User: The target is methionine aminopeptidase: MREAGRIVAQCHAVLEKSIQPGITTKELDQIAEKFILAAGGIPSFKGHHGFPACICTSINDVICHGIPDQTALQDGDVITIDIGVKLEGYHGDSAWSYAVGPITPALAQLMRVTKECLDLGIEQARPGKRIGDIGAVIQRYAEQFHYGVVREFCGHGIGQNLWEEPQIPHYGQPGRGPVIKPGMVIAIEPMITNGKWQAKIDRDGWTARTIDNSICIQYEHTLAVLESETVILTQL

The starting design is a 79-residue minibinder: MRRRRRRIRRFARRGLRLYKRVTRLAKEKGREDLGPQAYFFGQLSLVMETEAEMGMSEFYEVFRRRYREMREVERELRR

A model of the two together, with the target as the first chain:
Amino acid sequence: MREAGRIVAQCHAVLEKSIQPGITTKELDQIAEKFILAAGGIPSFKGHHGFPACICTSINDVICHGIPDQTALQDGDVITIDIGVKLEGYHGDSAWSYAVGPITPALAQLMRVTKECLDLGIEQARPGKRIGDIGAVIQRYAEQFHYGVVREFCGHGIGQNLWEEPQIPHYGQPGRGPVIKPGMVIAIEPMITNGKWQAKIDRDGWTARTIDNSICIQYEHTLAVLESETVILTQL
Amino acid sequence: MRRRRRRIRRFARRGLRLYKRVTRLAKEKGREDLGPQAYFFGQLSLVMETEAEMGMSEFYEVFRRRYREMREVERELRR
């Protein structure tokens, strides 16, 4: 799992260098596929329930599962890139939001708050805490800024399958839910909007979008919960 | 609240079983176009189960609607 996560992190670093106005989401997908295969990994998302590409590319009001296509990035966009790699039977999963050129202070704040939501959630992912502790801290923080916390999509367990128990909502109540135990491997992936939290699914059957076209930002890490520390597996 | 939470948890588990049945039927029938719909319903069913365990039910009405839609998908696949 550590190796799969490292390839995910390396792939993000490669793609970050390519993000600029004019590049298409399909070109980003091609770069990611080439990198993942050359590293000896398998793109986790390609073919997963019929998903047609290696990465998810979610621009602006797209919450998640955006399909790479001929759409070119423009100044002022934010793109969330979600990368999954399977190596030696185990998955790593990480999403990161990137600004395309200059962005407004308001959008920069949304990005900063969402990143802090991830960090606060990771701090709760310790033995003896409960799943509700993770969501509660994320929700409480994001909602102080009147941001929406997406609820239809959650963090999850990950291992030999890309998606395993438990579900990890990014909202909740302190002290509630399943107990977090040593040996758990989980993904925390808050999706925070500058508007409503509700989602709709596009006609392609995959692309999830904010119902009010507000901007959605996401940051995700895969974590291993150990007895004395929690390790970020999708970090260099 | 305990009685309502148990009812929601039971309903969520029925949803998970329906998700598994539809997924199997769709594969057998070569209906890859149903992959995303079944996947999202599976995710929602798991969210409902987790919400019930936390004493929450924020998606109950959405889940009810999606469950009925997925039952219709199952009926069509069985024809």

Where does it sit on the target?

Expert: It lies across a site made mostly of loops. The binder's second helix runs from the target's His48, His49 and Trp206, past Phe153 and Gln167, to Pro169 and Tyr171. The following binder loop and third helix face the target's Arg151, Glu152 and Trp197. All the structures and effects on binding here come from computation, and none has been measured.

User: The binder's Ser57, in that loop, makes no steady contact with the target. Assume S57E is introduced. Is binding predicted to drop?

Expert: Yes, it is predicted to drop. The mutant cannot be placed on the target with confidence, so the reason is uncertain. The starting design remains the parent sequence, on which the next change is made.

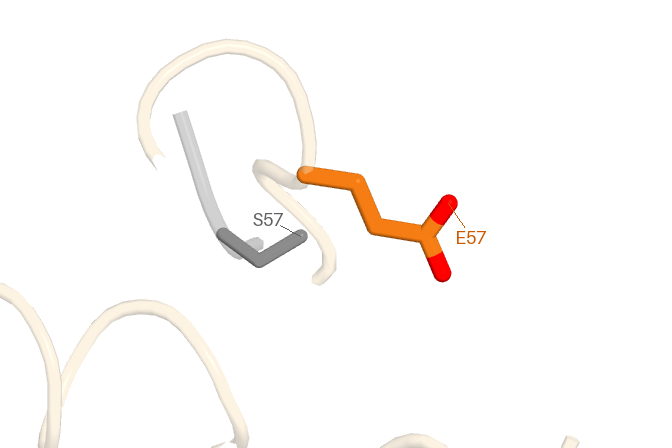
S57E, with no target residue near enough to draw; close-ups show the old side chain in gray, the new one in orange and target residues in blue. These views use one predicted model apiece and draw its polar contacts as dashes; the description keeps to bonds found in a majority of the models.

User: The binder's Glu58 forms a salt bridge with the target's Arg151. How does E58F alter the interaction?

Expert: The predicted interaction is greatly enhanced. Phe58 packs against the target's Arg151 and Trp197, and elsewhere the binder's Arg13 pairs with the target's Glu165. An aromatic ring can lie against both arginine and tryptophan, which may outweigh the lost salt bridge. This mutant becomes the parent sequence.

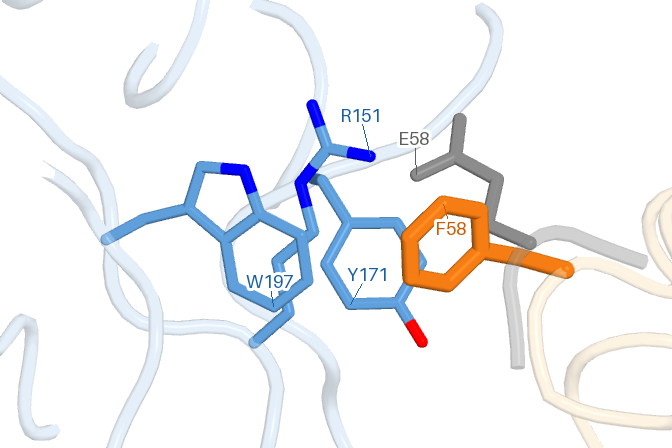
E58F with the target's Arg151, Tyr171 and Trp197.

User: Next door, the binder's Phe59 rests on the target's Arg151 and Glu152. Is binding preserved in the F59L mutant?

Expert: Yes, predicted binding is essentially preserved. Leu59 keeps those partners and also reaches the target's Trp197, so a medium-sized hydrophobic side chain seems to serve as well as a ring. With no clear gain, the parent sequence keeps Phe59.

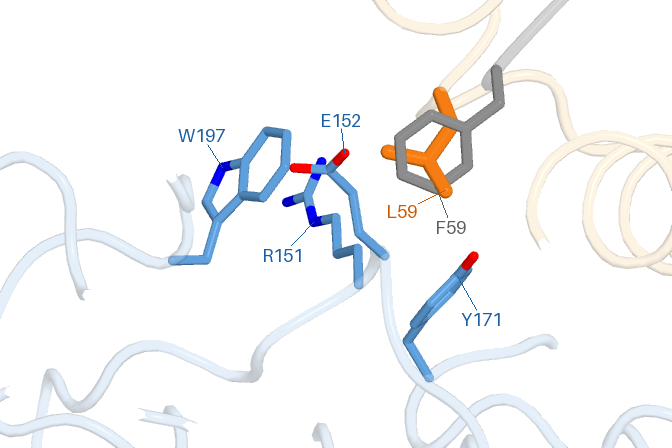
F59L with the target's Arg151, Glu152, Tyr171 and Trp197.

User: The binder's Phe58 lies against the target's Arg151 and Trp197. Is F58D likely to gain or lose affinity?

Expert: It is predicted to lose a great deal. Asp58 forms a salt bridge with Arg151 but leaves Trp197, and the binder's Arg13 parts from the target's Glu165. In this setting, the charge pair apparently cannot make up for the ring's packing. Phe58 stays.

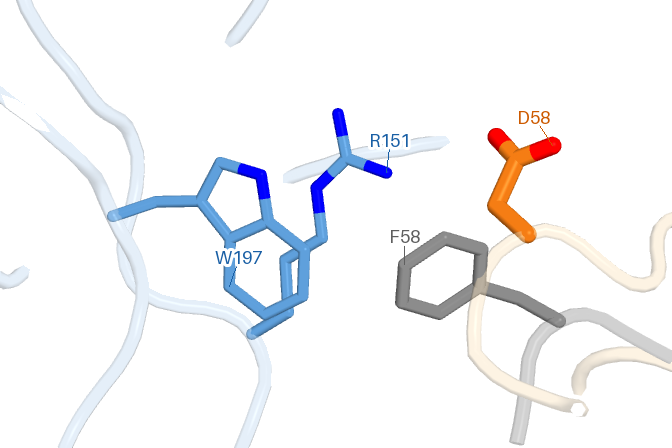
F58D with the target's Arg151 and Trp197.

User: The binder's Gln37 has no steady partner, while Phe58 touches the target's Arg151 and Trp197, and Phe59 its Arg151 and Glu152. What consequence do Q37Y, F58D and F59L have together?

Expert: Predicted binding becomes stronger. Tyr37 settles on the target's Gly205, Asp58 pairs with Arg151 and packs on Tyr171, and Leu59 covers Arg151, Glu152 and Trp197. Leucine may supply the Trp197 contact that aspartate gives up, while tyrosine adds a foothold. Q37Y is not tested alone, so no single change can take the credit. All three enter the parent sequence.

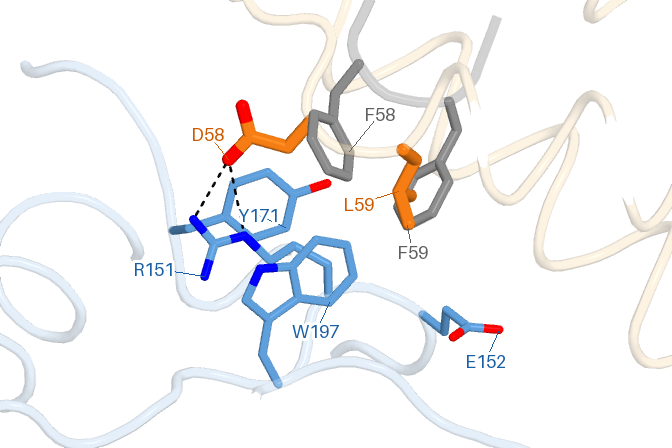
F58D and F59L with the target's Arg151, Glu152, Tyr171 and Trp197.

User: The binder's Leu59 now sits against the target's Arg151, Glu152 and Trp197. Assume L59Y is introduced. Is binding predicted to drop?

Expert: Yes, it is predicted to drop sharply, and the mutant has no reliable placement on the target. Phenylalanine fits here in an earlier background, so the ring alone is a doubtful explanation. The added hydroxyl or the changed neighbors may be responsible. Leu59 is kept.

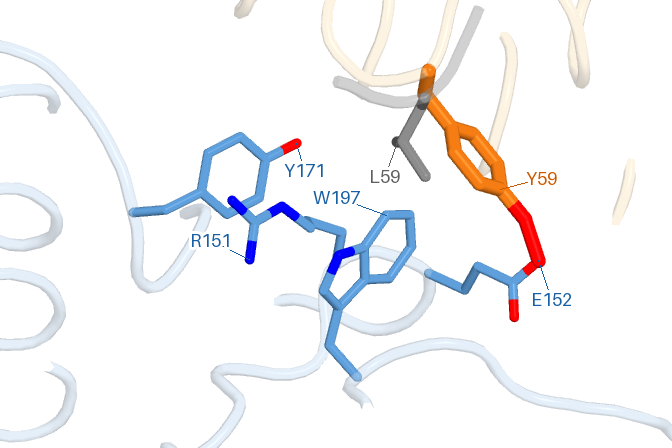
L59Y with the target's Arg151, Glu152, Tyr171 and Trp197.

User: The binder's Phe41, in the second helix, makes no lasting contact with the target. How does F41L alter the interaction?

Expert: The modelled interaction is enhanced. Leu41 does not touch the target either, but the binder's Tyr37 gains hydrogen bonds to the backbone of the target's Arg203 and Gly205, and its Tyr39 packs on Trp206, which its Phe40 leaves. The effect looks indirect, perhaps because a smaller side chain lets the helix settle differently. F41L joins the parent sequence.

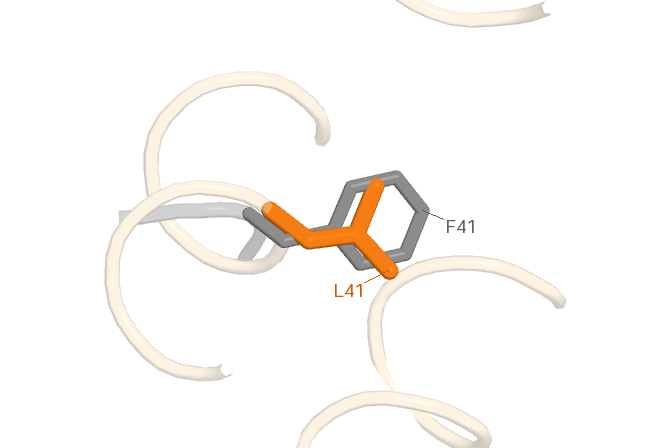
F41L, with no target residue close enough to be shown.

User: The binder's Pro36 packs against the target's Gly205 and Trp206. Is binding preserved in the P36D mutant?

Expert: No, predicted binding is greatly reduced. Asp36 only grazes the target's His49, Gly205 and Trp206. The binder's Tyr37 also loses its hydrogen bond to Gly205, and its Tyr39 the one to His48. Proline's rigid, nonpolar ring probably fits against the tryptophan and steadies its neighbors in a way aspartate cannot. Pro36 stays.

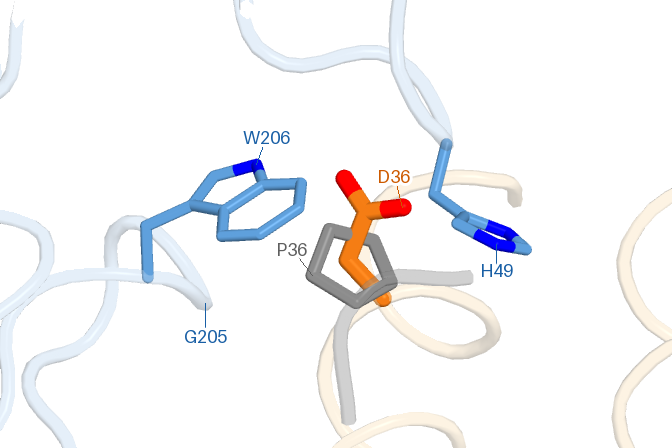
P36D with the target's His49, Gly205 and Trp206.

User: The binder's Leu46 leans on the target's Gln167. Is L46E likely to gain or lose affinity?

Expert: It is expected to lose affinity. Glu46 still touches Gln167, but the binder's Thr50 no longer does. The carboxylate gains no hydrogen bond or salt bridge, so it may pay for partial burial with nothing in return. The parent sequence keeps leucine.

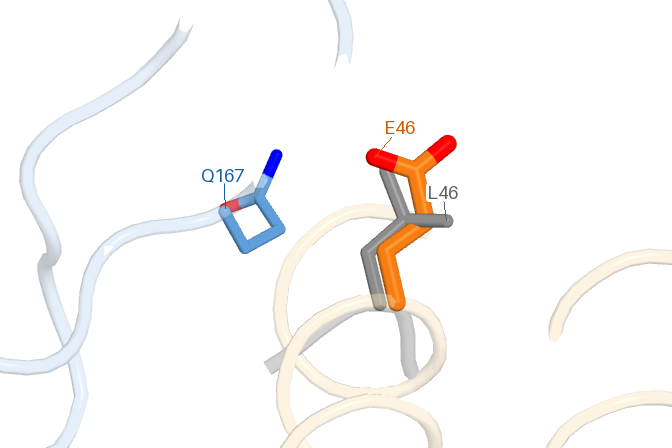
L46E with the target's Gln167.

User: The binder's Glu51 packs on the target's Tyr171 and hydrogen-bonds to it. What consequence does E51R have?

Expert: Predicted binding becomes much weaker. Arg51 still bonds to Tyr171, adds a hydrogen bond to the backbone of the target's Arg151 and touches Pro169. Farther away, however, the binder's Tyr37 and Tyr39 lose their bonds to Gly205 and His48. A longer, positive side chain near Arg151 may shift the whole helix, so new local contacts need not help. Glu51 is retained.

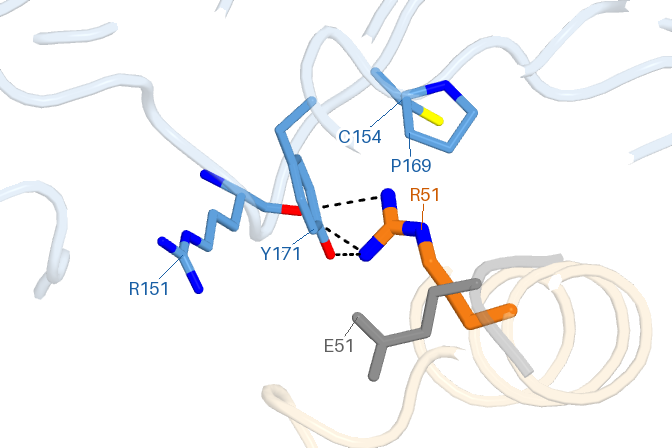
E51R with the target's Arg151, Cys154, Pro169 and Tyr171.

User: Back to the binder's Pro36, on the target's Gly205 and Trp206. Assume P36G is introduced. Is binding predicted to drop?

Expert: Yes, a large drop is predicted. Gly36 hardly meets the target, and the binder's Tyr37 and Tyr39 lose the same hydrogen bonds as with aspartate. Since glycine has no charge, the common cause is probably the loss of proline's shape and stiffness. The parent sequence is unchanged.

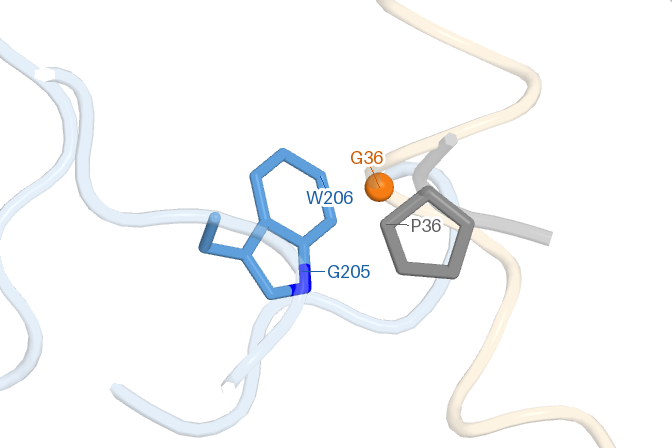
P36G with the target's Gly205 and Trp206.

User: The binder's Asp58 has a salt bridge to the target's Arg151 and packs on both it and Tyr171. How does D58H alter the interaction?

Expert: The predicted interaction is diminished. His58 touches the same residues, but an ordinary hydrogen bond to Arg151 replaces the salt bridge. Histidine is mostly neutral, which suggests that the negative charge matters in this background. Asp58 stays.

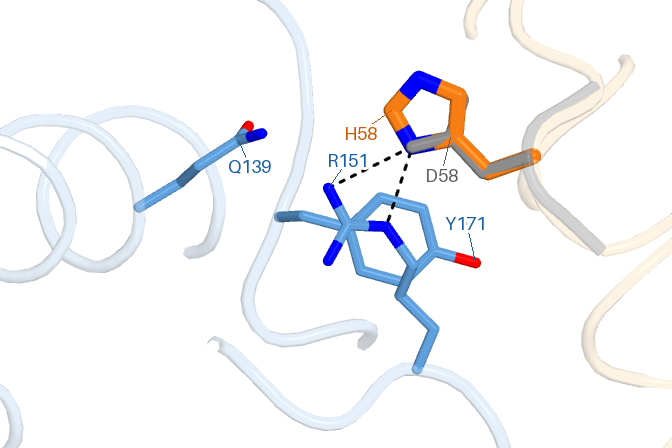
D58H with the target's Gln139, Arg151 and Tyr171.

User: The binder's Leu46 has the target's Gln167 as its partner. Is binding preserved in the L46Y mutant?

Expert: No, it is predicted to be reduced. Tyr46 keeps Gln167 and reaches the target's Trp163 as well, so the contacts do not explain the loss. A bulky, rigid ring may simply fit less comfortably. Leucine remains.

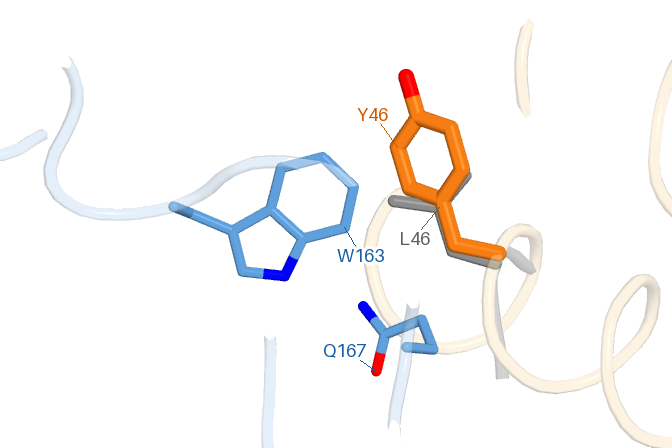
L46Y with the target's Trp163 and Gln167.

User: The binder's Asp58 pairs with the target's Arg151 and rests on Tyr171. Is D58F likely to gain or lose affinity?

Expert: It is predicted to lose affinity, so Asp58 is kept. Phe58 now touches only Tyr171, without its earlier packing on Arg151 and Trp197. The preference at this position has reversed since the binder acquired Tyr37, Leu41 and Leu59. Plausibly, with Leu59 covering Trp197, the ring has less to offer than the salt bridge.

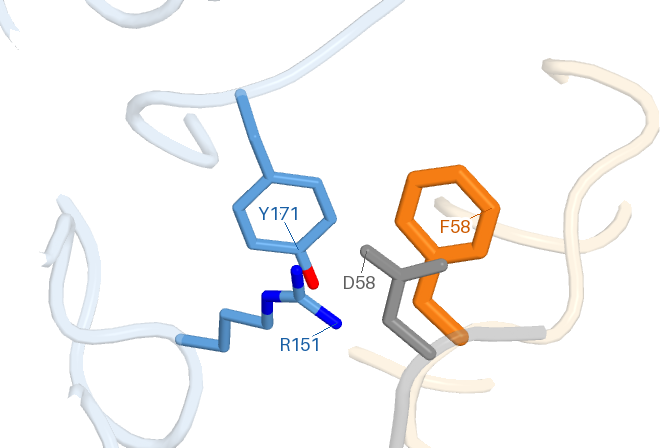
D58F with the target's Arg151 and Tyr171.

User: Take the binder's Leu46 again, against the target's Gln167. What consequence does L46M have?

Expert: Predicted binding is about unchanged. Met46 packs on Gln167 just as leucine does. Set beside glutamate and tyrosine, this suggests that the spot suits an uncharged, nonaromatic side chain of moderate size. The parent sequence keeps Leu46.

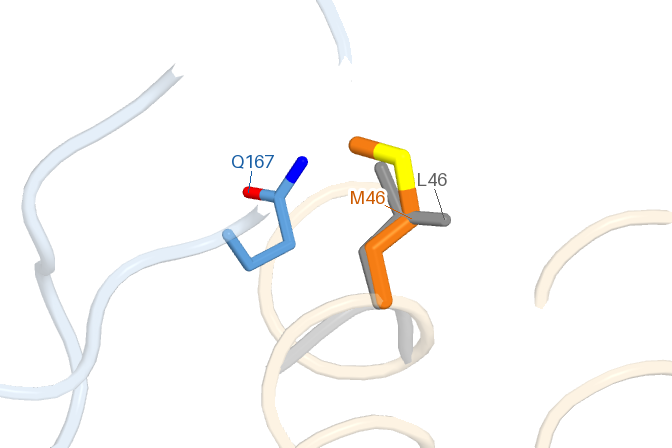
L46M with the target's Gln167.

User: The binder's Leu59 covers the target's Arg151, Glu152 and Trp197. Assume L59G is introduced. Is binding predicted to drop?

Expert: Yes, it is predicted to fall steeply. Gly59 loses those contacts and only brushes the target's Tyr171, while the binder's Tyr37 loses its bonds to the backbone of Arg203 and Gly205. Removing the side chain probably leaves a gap, and glycine may also loosen the third helix. Leu59 stays.

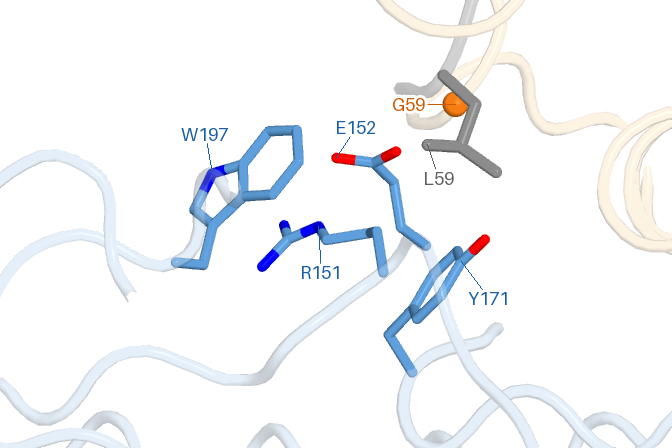
L59G with the target's Arg151, Glu152, Tyr171 and Trp197.

User: The binder's Pro36 touches the target's Gly205 and Trp206, Phe40 its Glu152, Phe153 and Ile201, and Leu46 its Gln167. How do P36K, F40Y and L46M together alter the interaction?

Expert: The predicted interaction is greatly diminished, and none of them is kept. Lys36 bonds to the backbone of the target's Asp204 but leaves Trp206. Tyr40 hydrogen-bonds to the target's His65 and the backbone of Trp206, and Met46 adds a contact with Trp163. The binder's Tyr37 again loses its bond to Gly205. L46M alone is neutral and other replacements of Pro36 fare badly, so P36K is a reasonable suspect, but its effect cannot be separated from that of F40Y.

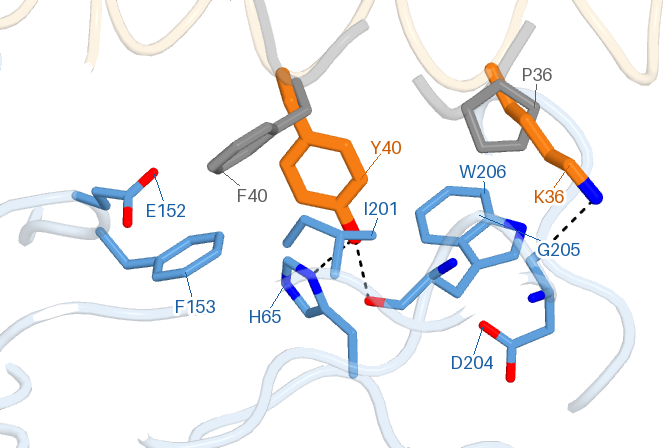
P36K and F40Y with the target's His65, Glu152, Phe153, Ile201, Asp204, Gly205 and Trp206.

User: Which design is best overall?

Expert: The best differs from the start by Q37Y, F41L, E58D and F59L. It is predicted to bind far better, with a confidently modelled interface. Its sequence is: MRRRRRRIRRFARRGLRLYKRVTRLAKEKGREDLGPYAYFLGQLSLVMETEAEMGMSDLYEVFRRRYREMREVERELRR

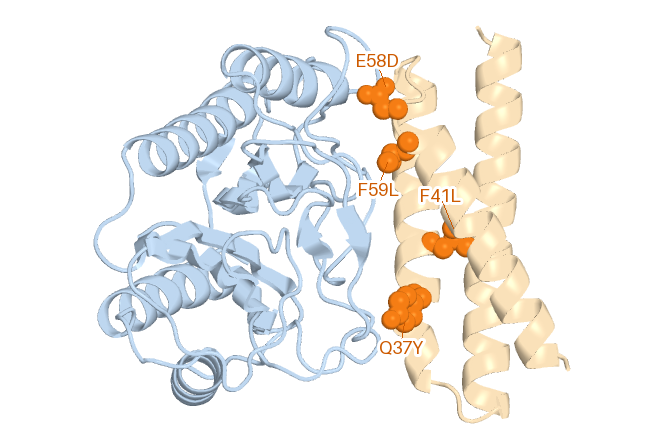
The final complex, with the target in pale blue, the binder in pale orange and side chains that differ from the start as orange spheres.

User: What does this target want from a binder?

Expert: At one end, the predictions favor a rigid binder Pro36 against the target's Gly205 and Trp206. Beside it, Tyr37 bonds to the target backbone at Asp202, Arg203 and Gly205, Tyr39 bonds to His48, and Phe40 packs on Phe153 and Ile201, though none of these three is tested alone. Leucine is preferred to phenylalanine at binder position 41, apparently for indirect reasons.

In the middle, they favor leucine or methionine at binder position 46 against the target's Gln167, and Glu51 bonded to its Tyr171. At the other end, they favor a medium-sized hydrophobic residue at binder position 59, over the target's Arg151, Glu152 and Trp197, with Asp58 paired to Arg151. Those positions are best chosen together, since phenylalanine is preferred at 58 in the earlier background containing Phe59.

The predictions argue against replacing Pro36, and against glutamate or tyrosine at 46, arginine at 51, histidine at 58, tyrosine or glycine at 59 and, less certainly, glutamate at 57. They also warn against trading an established fit for extra local contacts, especially when the binder's Tyr37 loses its hold on the target backbone.